The target was a putative two-component system response regulator from Desulfobacteraceae.

Target sequence: MKNSNNATILIVDDTKTNVDVLVHTLKGQYKLGVALNGKDAVRFATTHHPQLILLDIIMPEMDGFQVCRTLKANPETRGIPIIFITAMDNEIHRRKCIECGGADYITKPFVAAEIKQKIRHHITPA

Starting minibinder: QNFDFFFLEDDMAEIYEVFREYVEENGLKFKSDKEYFLFFYEIQDSFRKAELFSKKNLRKKLRKFIKRFFKERGLR

Co-folded model of the target and the binder:
């Protein structure tokens, strides 16, 4: 994949070890933003227009499903693909991802190849 | 630019990696993951303002900057 401009990915996760892994996995290939909560994720998306969002489900105050619903309700951000990050792959979480307009999900613990493949599949051009 | 989040553009992901390595190598302990990220944010912002982005010896410059940053604040 060759771009004159690297696409921007927003990582939404407040856990050090998760952010460490995601930054290490994706650096050099994408421009990366990091938001540590849902409010900042929404603000980042509306001001910087990332080409994809990796979104942790479990966060205090504003969880990942609420973030997804907020972004999909706004015409300026609804086109941004959202990949959820989850500790459990179960039917309840899969249904919630679909209902709020998420594009896909990634399970923990992270597998670098899976992360890169799913990003490549869903990401919009810069 | 003064958001409660950080944006890793150009060489900023390298700043994050050097910071993470420094923290691990020196056994730095933080009260929480939130505090860890707040110190990273301060370092990123301070390094950007110091205009030290010459690619030559960037990692060495970053390590010296981070070391001084924590020394000034009573951490190691």
């Amino acid at each position: 994949m060759k771009n004159s401009n690297n696409a921007t990915i927003l990582i939404v996760d407040d856990t050090k070890t998760n952010v460490d892994v995601l930054v290490h996995t994706l650096k050099g290939q994408y421009k990366l933003g990091v938001a540590l909560n849902g409010k900042d994720a929404v603000r980042f998306a509306t001001t910087h227009h990332p080409q994809l969002i990796l979104l942790d489900i479990i966060m205090p105050e504003m969880d990942g499903f609420q973030v997804c619903r907020t972004l999909k309700a706004n015409p300026e951000t609804r086109g941004i693909p959202i990949i959820f990050i989850t500790a459990m792959d179960n039917e309840i979480h899969r249904r919630k991802c679909i209902e709020c307009g998420g594009a896909d999900y990634i399970t923990k613990p992270f597998v670098a190849a899976e992360i890169k493949q799913k990003i490549r599949h869903h990401i919009t051009p810069a | 630019q003064n958001f409660d989040f950080f944006f890793l553009e150009d060489d900023m992901a390298e700043i994050y990696e050097v910071f993470r390595e420094y923290v691990e190598e020196n056994g730095l302990k933080f009260k929480s993951d939130k505090e860890y990220f707040l110190f990273f944010y301060e370092i990123q912002d301070s390094f950007r303002k110091a205009e030290l982005f010459s690619k030559k010896n960037l990692r060495k410059k970053l390590r010296k900057f981070i070391k001084r940053f924590f020394k000034e604040r009573g951490l190691r």

All structures and binding outcomes described here were predicted computationally, and none was measured.

## Mutant 1: F37T

F37T sharply reduced predicted binding relative to the starting design, which was the first reference (the best design so far). In the binder's second helix, F37 had rested against target T15, K16, V19 and L36. With threonine there, the binder could not be placed reliably, suggesting that a small, polar side chain could not cover this partly hydrophobic patch.

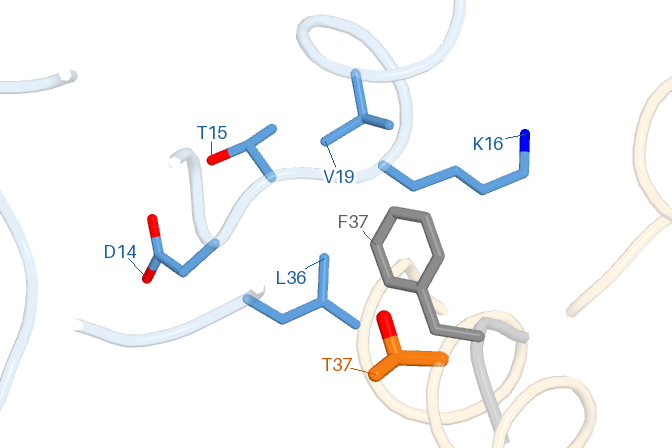
F37T, with the old side chain in gray, the new one in orange, and target D14, T15, K16, V19 and L36 in blue. Here and below, any dashes link polar atoms that lie close in one sampled model; the text counts only contacts that most of the models share.

## Mutant 2: Y16I

Y16I underperformed badly in silico. Y16, in the binder's first helix, had lain against target V19, D20 and V23 while hydrogen bonding to D20. The mutant gave no dependable pose. Isoleucine kept the hydrophobic character, so the missing ring, hydroxyl or both probably mattered.

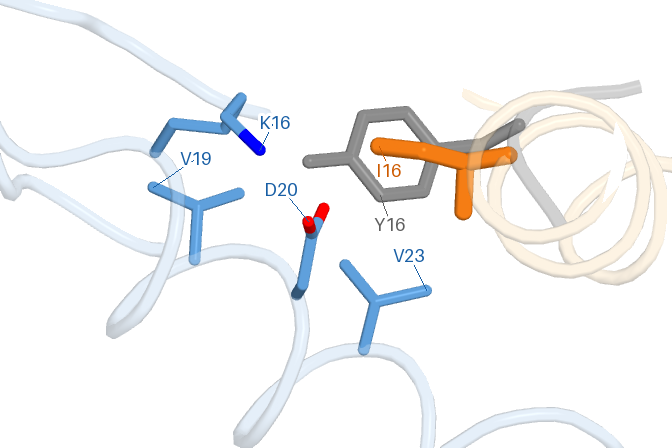
Y16I beside target K16, V19, D20 and V23.

## Mutant 3: Y16M and E17Y

With Y16M and E17Y together, the modelled interface deteriorated severely. Binder E17 had contacted target H24 and K27 and hydrogen bonded to the H24 backbone. Methionine could not reproduce its predecessor's hydroxyl bond to target D20, and tyrosine at 17 removed a negative charge near a lysine. Either could have hurt, and the pose was too uncertain to show new contacts.

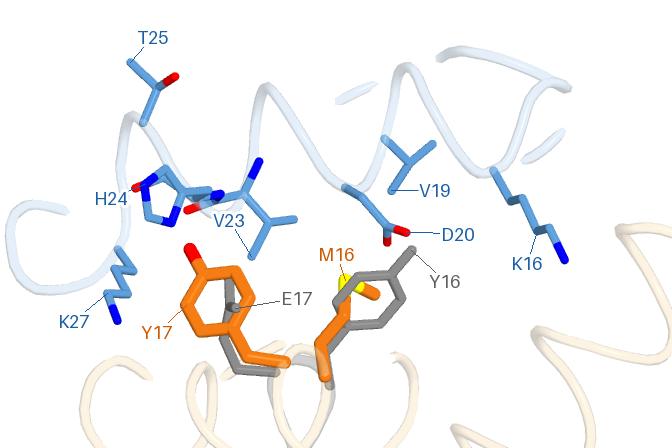
Y16M and E17Y with target residues including V19, D20, V23, H24 and K27.

## Mutant 4: F7L and E17Q

Combining F7L with E17Q reduced predicted binding. On the binder's strand, F7 had touched target T8, L32, G33, F44 and H48, whereas leucine reached only F44 and H48. Binder Q17 stayed against target H24 and K27 and hydrogen bonded to H24. The cost may have come from the smaller footprint at 7 or the lost charge at 17.

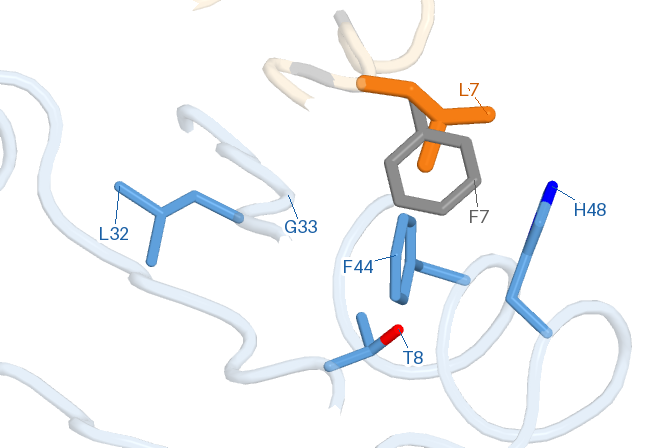
F7L near target T8, L32, G33, F44 and H48.

## Mutant 5: F3L and Y16L

The F3L and Y16L pair greatly underperformed the reference in silico and yielded no trustworthy pose. Binder loop residue F3 had made no consistent target contact, leaving Y16L the likelier cause. Like isoleucine and methionine, leucine offered neither a flat ring for the target's valines nor a hydrogen bond donor for its D20.

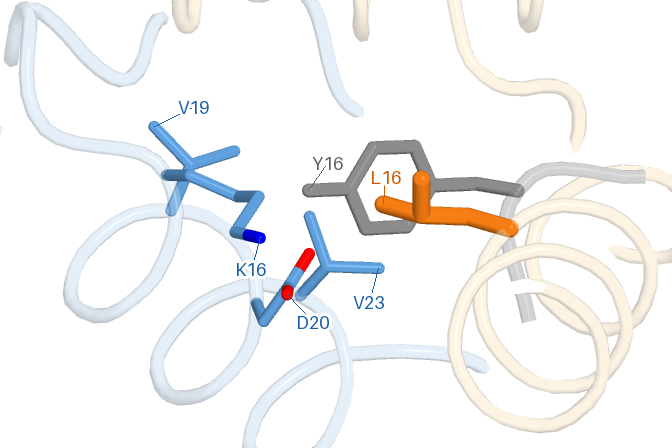
Y16L alongside target K16, V19, D20 and V23.

## Mutant 6: E17K, Y36M and F37Y

E17K, Y36M and F37Y together left predicted binding far lower, with no reliable placement of the binder. Lysine at 17 put a positive charge at a position that had faced target K27. Y36M, in the second helix, removed a ring that had leaned on target K16 and a hydrogen bond to target D20. F37Y added a hydroxyl to the ring that had met target V19 and L36. Each was a plausible liability, but their effects could not be separated.

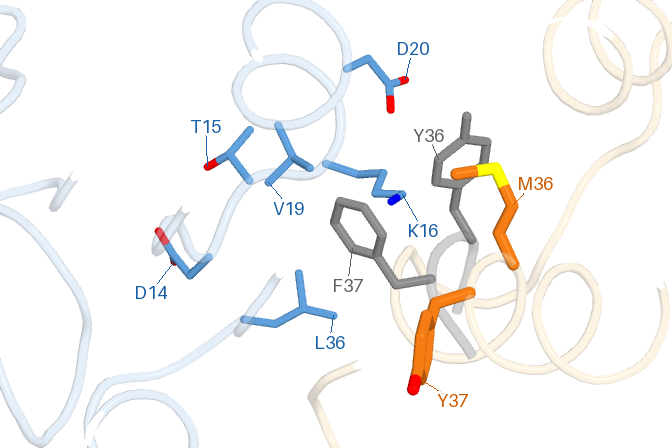
Y36M and F37Y with target D14, T15, K16, V19, D20 and L36.

## Mutant 7: F5Y and D45Q

F5Y with D45Q improved predicted binding, and this mutant became the reference. In the loop before the binder's strand, Y5 kept the phenylalanine's contacts with target A35, R43, F44 and H48 and added a hydrogen bond to H48. Binder position 45, in the second helix, had no lasting target contact before or after. Elsewhere, binder E17 lost its bond to the backbone of target H24. Gaining a hydrogen bond without sacrificing packing was a plausible explanation, although F5Y was never tested alone.

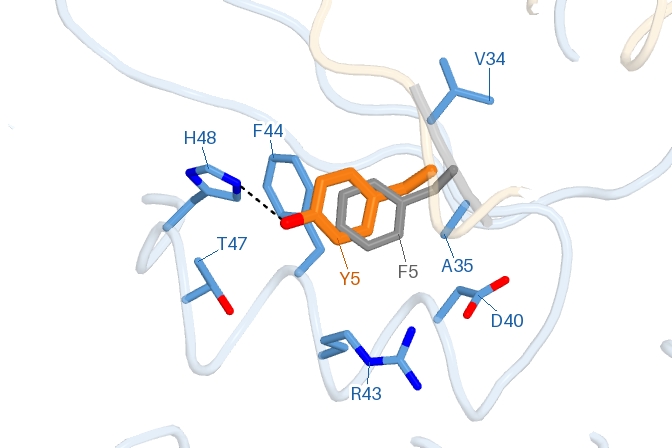
F5Y among target residues including A35, R43, F44 and H48.

## Mutant 8: F6Y and R20T

Adding F6Y and R20T made the modelled interface deteriorate sharply. Binder Y6 kept the strand's backbone hydrogen bond and packing with target V34. In the first helix, R20 had lain against target D20, which threonine hardly reached. Binder F7 also lost target T8 and H48, while binder E17 exchanged packing on target H24 for a salt bridge with K27. Removing a long, positive side chain beside an aspartate seemed the more damaging change, but it was not isolated.

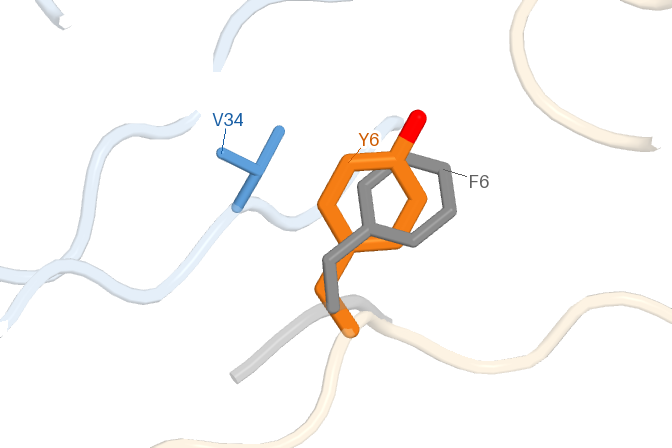
F6Y next to target V34.

## Mutant 9: E9Q and Y16R

With E9Q and Y16R, predicted binding was greatly reduced and no credible pose emerged. Binder loop residue E9 had only grazed target K31 and L32, so suspicion again fell on position 16. Arginine could in principle pair with target D20, but it was probably a poor substitute for an aromatic ring over V19 and V23.

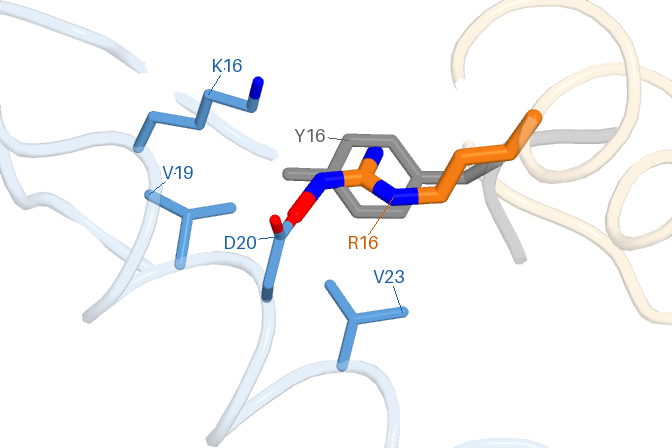
Y16R near target K16, V19, D20 and V23.

## Mutant 10: F6L, I15L and I43L

The mutant carrying F6L, I15L and I43L outperformed the reference in silico and replaced it. Binder L6 kept the backbone bond and packing with target V34, so that contact did not require a ring. Helical positions 15 and 43 made no consistent target contact. Binder E14 gained a salt bridge to target K27, binder F7 traded target T8 for K31, and binder Y16 lost target V19. Leucine generally suits helices better than isoleucine and may have helped the binder settle, but no single mutation could be credited.

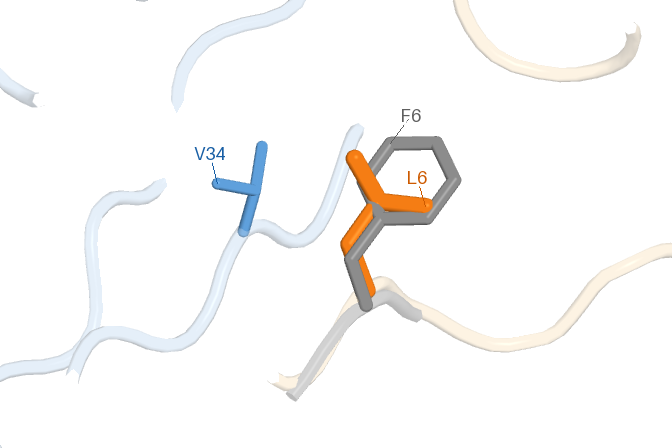
F6L beside target V34.

## Mutant 11: L62M

L62M improved predicted binding and was carried into the reference. Neither side chain at this position in the binder's third helix made a stable contact with the target, so the contacts did not explain the gain. An effect on the binder's own packing was one possibility.

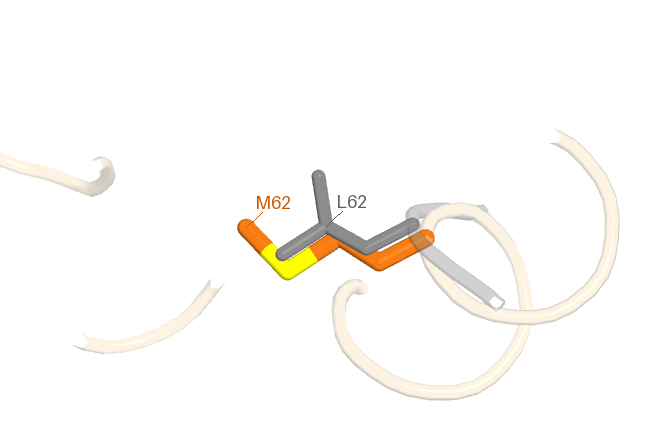
L62M, with no target residue near enough to be drawn.

## Mutant 12: D4Q, E17Q and F37Q

After D4Q, E17Q and F37Q, the modelled interface deteriorated greatly. Binder Q4 replaced a salt bridge to target R43 with a hydrogen bond. Q17 left target K27, touching V23 and H24 and bonding to the D20 backbone. Q37 only brushed target L36, where phenylalanine had covered D14, T15, K16, V19 and L36.

Binder Y16 also lost target D20, and binder F3 lost target L36. New salt bridges from binder E9 and R20 to target K31 and D20, respectively, did not compensate. Given F37T, losing the ring at 37 probably contributed heavily.

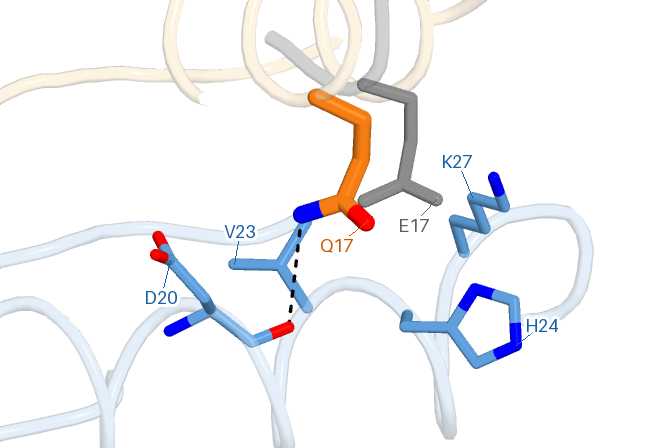
E17Q with target D20, V23, H24 and K27.

## Mutant 13: F3D

F3D underperformed in silico. Although uninvolved in the starting interface, binder F3 rested on target L36 in this reference, and aspartate held no steady contact. A short, charged side chain was presumably a poor partner for that leucine.

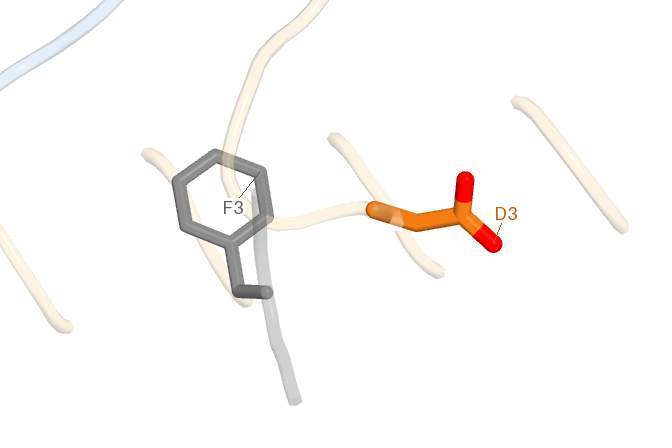
F3D, with the old binder overlaid on the new pose and no target residue close enough to be drawn.

## Mutant 14: D4S

D4S left predicted binding essentially unchanged, and the reference stayed. Binder D4 had formed a salt bridge with target R43 but also sat near the negatively charged target D40. Serine hydrogen bonded to both. Losing an attraction while relieving a repulsion may have been an even trade.

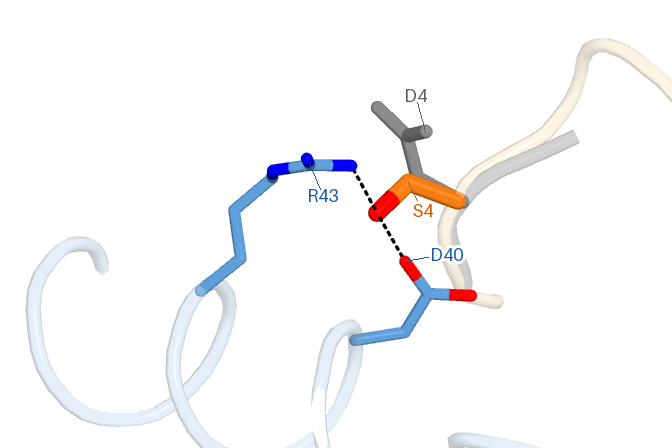
D4S near target D40 and R43.

## Mutant 15: D4S and F7I

D4S with F7I roughly matched the reference in silico and was not kept. Binder S4 hydrogen bonded to target R43. F7 had packed against target K31, F44 and H48, while isoleucine only skimmed L32, F44 and H48. Close packing at 7 thus appeared dispensable in this background.

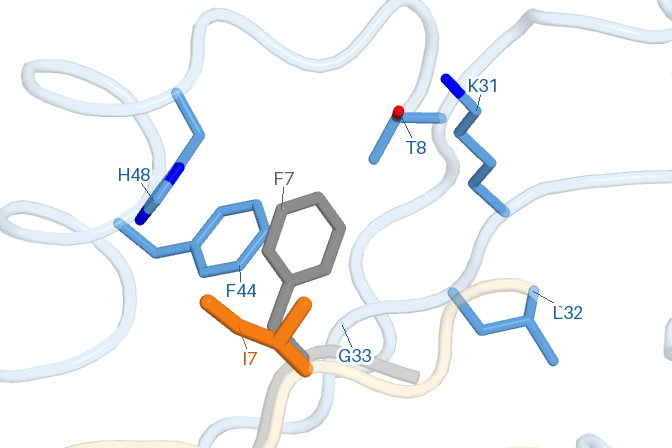
F7I with target T8, K31, L32, G33, F44 and H48.

## Mutant 16: D4S, F7E and L28V

With D4S, F7E and L28V, predicted binding was about the same, so the reference was retained. Binder S4 made only faint contact with target D40 and R43, and E7 packed against target H48 alone. Loop position 28 had no steady target contact either way. Binder Y36 regained a hydrogen bond to target D20, which may have offset the lost packing.

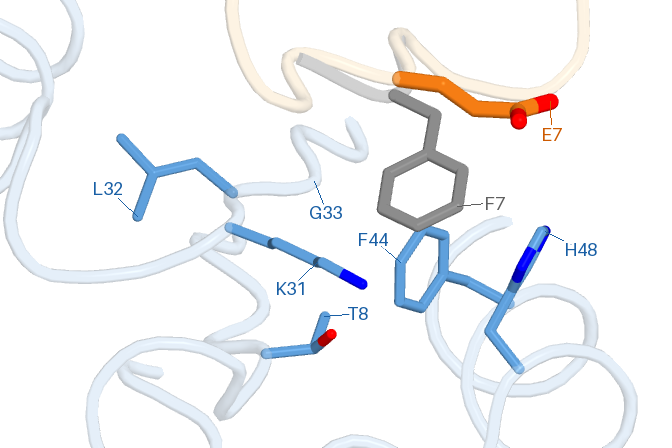
F7E beside target T8, K31, L32, G33, F44 and H48.

## The overall best design

Mutant 11 was the best design, carrying F5Y, F6L, I15L, I43L, D45Q and L62M. It far outperformed the start in silico, and its interface was predicted with confidence.

Final sequence: QNFDYLFLEDDMAELYEVFREYVEENGLKFKSDKEYFLFFYELQQSFRKAELFSKKNLRKKMRKFIKRFFKERGLR

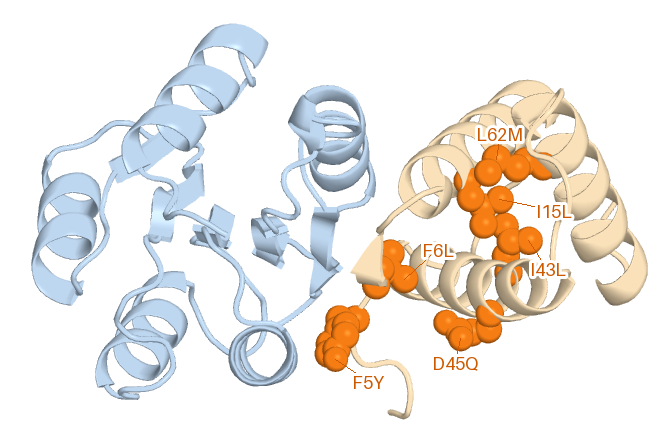
The final complex, with the target in pale blue, the binder in pale orange and side chains that differ from the start as orange spheres.

## What the predictions favored

The clearest preferences were for aromatic side chains on the binder's helices: Y16 against target V23 and hydrogen bonded to D20, and F37 across the patch around target V19 and L36. Binder E14 and E17 near target K27, R20 beside target D20, and D33 and Y36 at target K16 surrounded them, though none of these was tested alone.

The binder's strand paired through the backbones of L6 and L8 with target V34 and L32. In the preceding loop, the predictions favored a hydrophobic F3 on target L36, and the best design had Y5 bonded to target H48. Positions 4 and 7 were more forgiving: serine served at 4, and alongside it isoleucine or glutamate served at 7, although F7L with E17Q had underperformed earlier.

The predictions argued against aliphatic or charged replacements for binder Y16, polar replacements for F37, aspartate at 3 and, less certainly, shortening R20.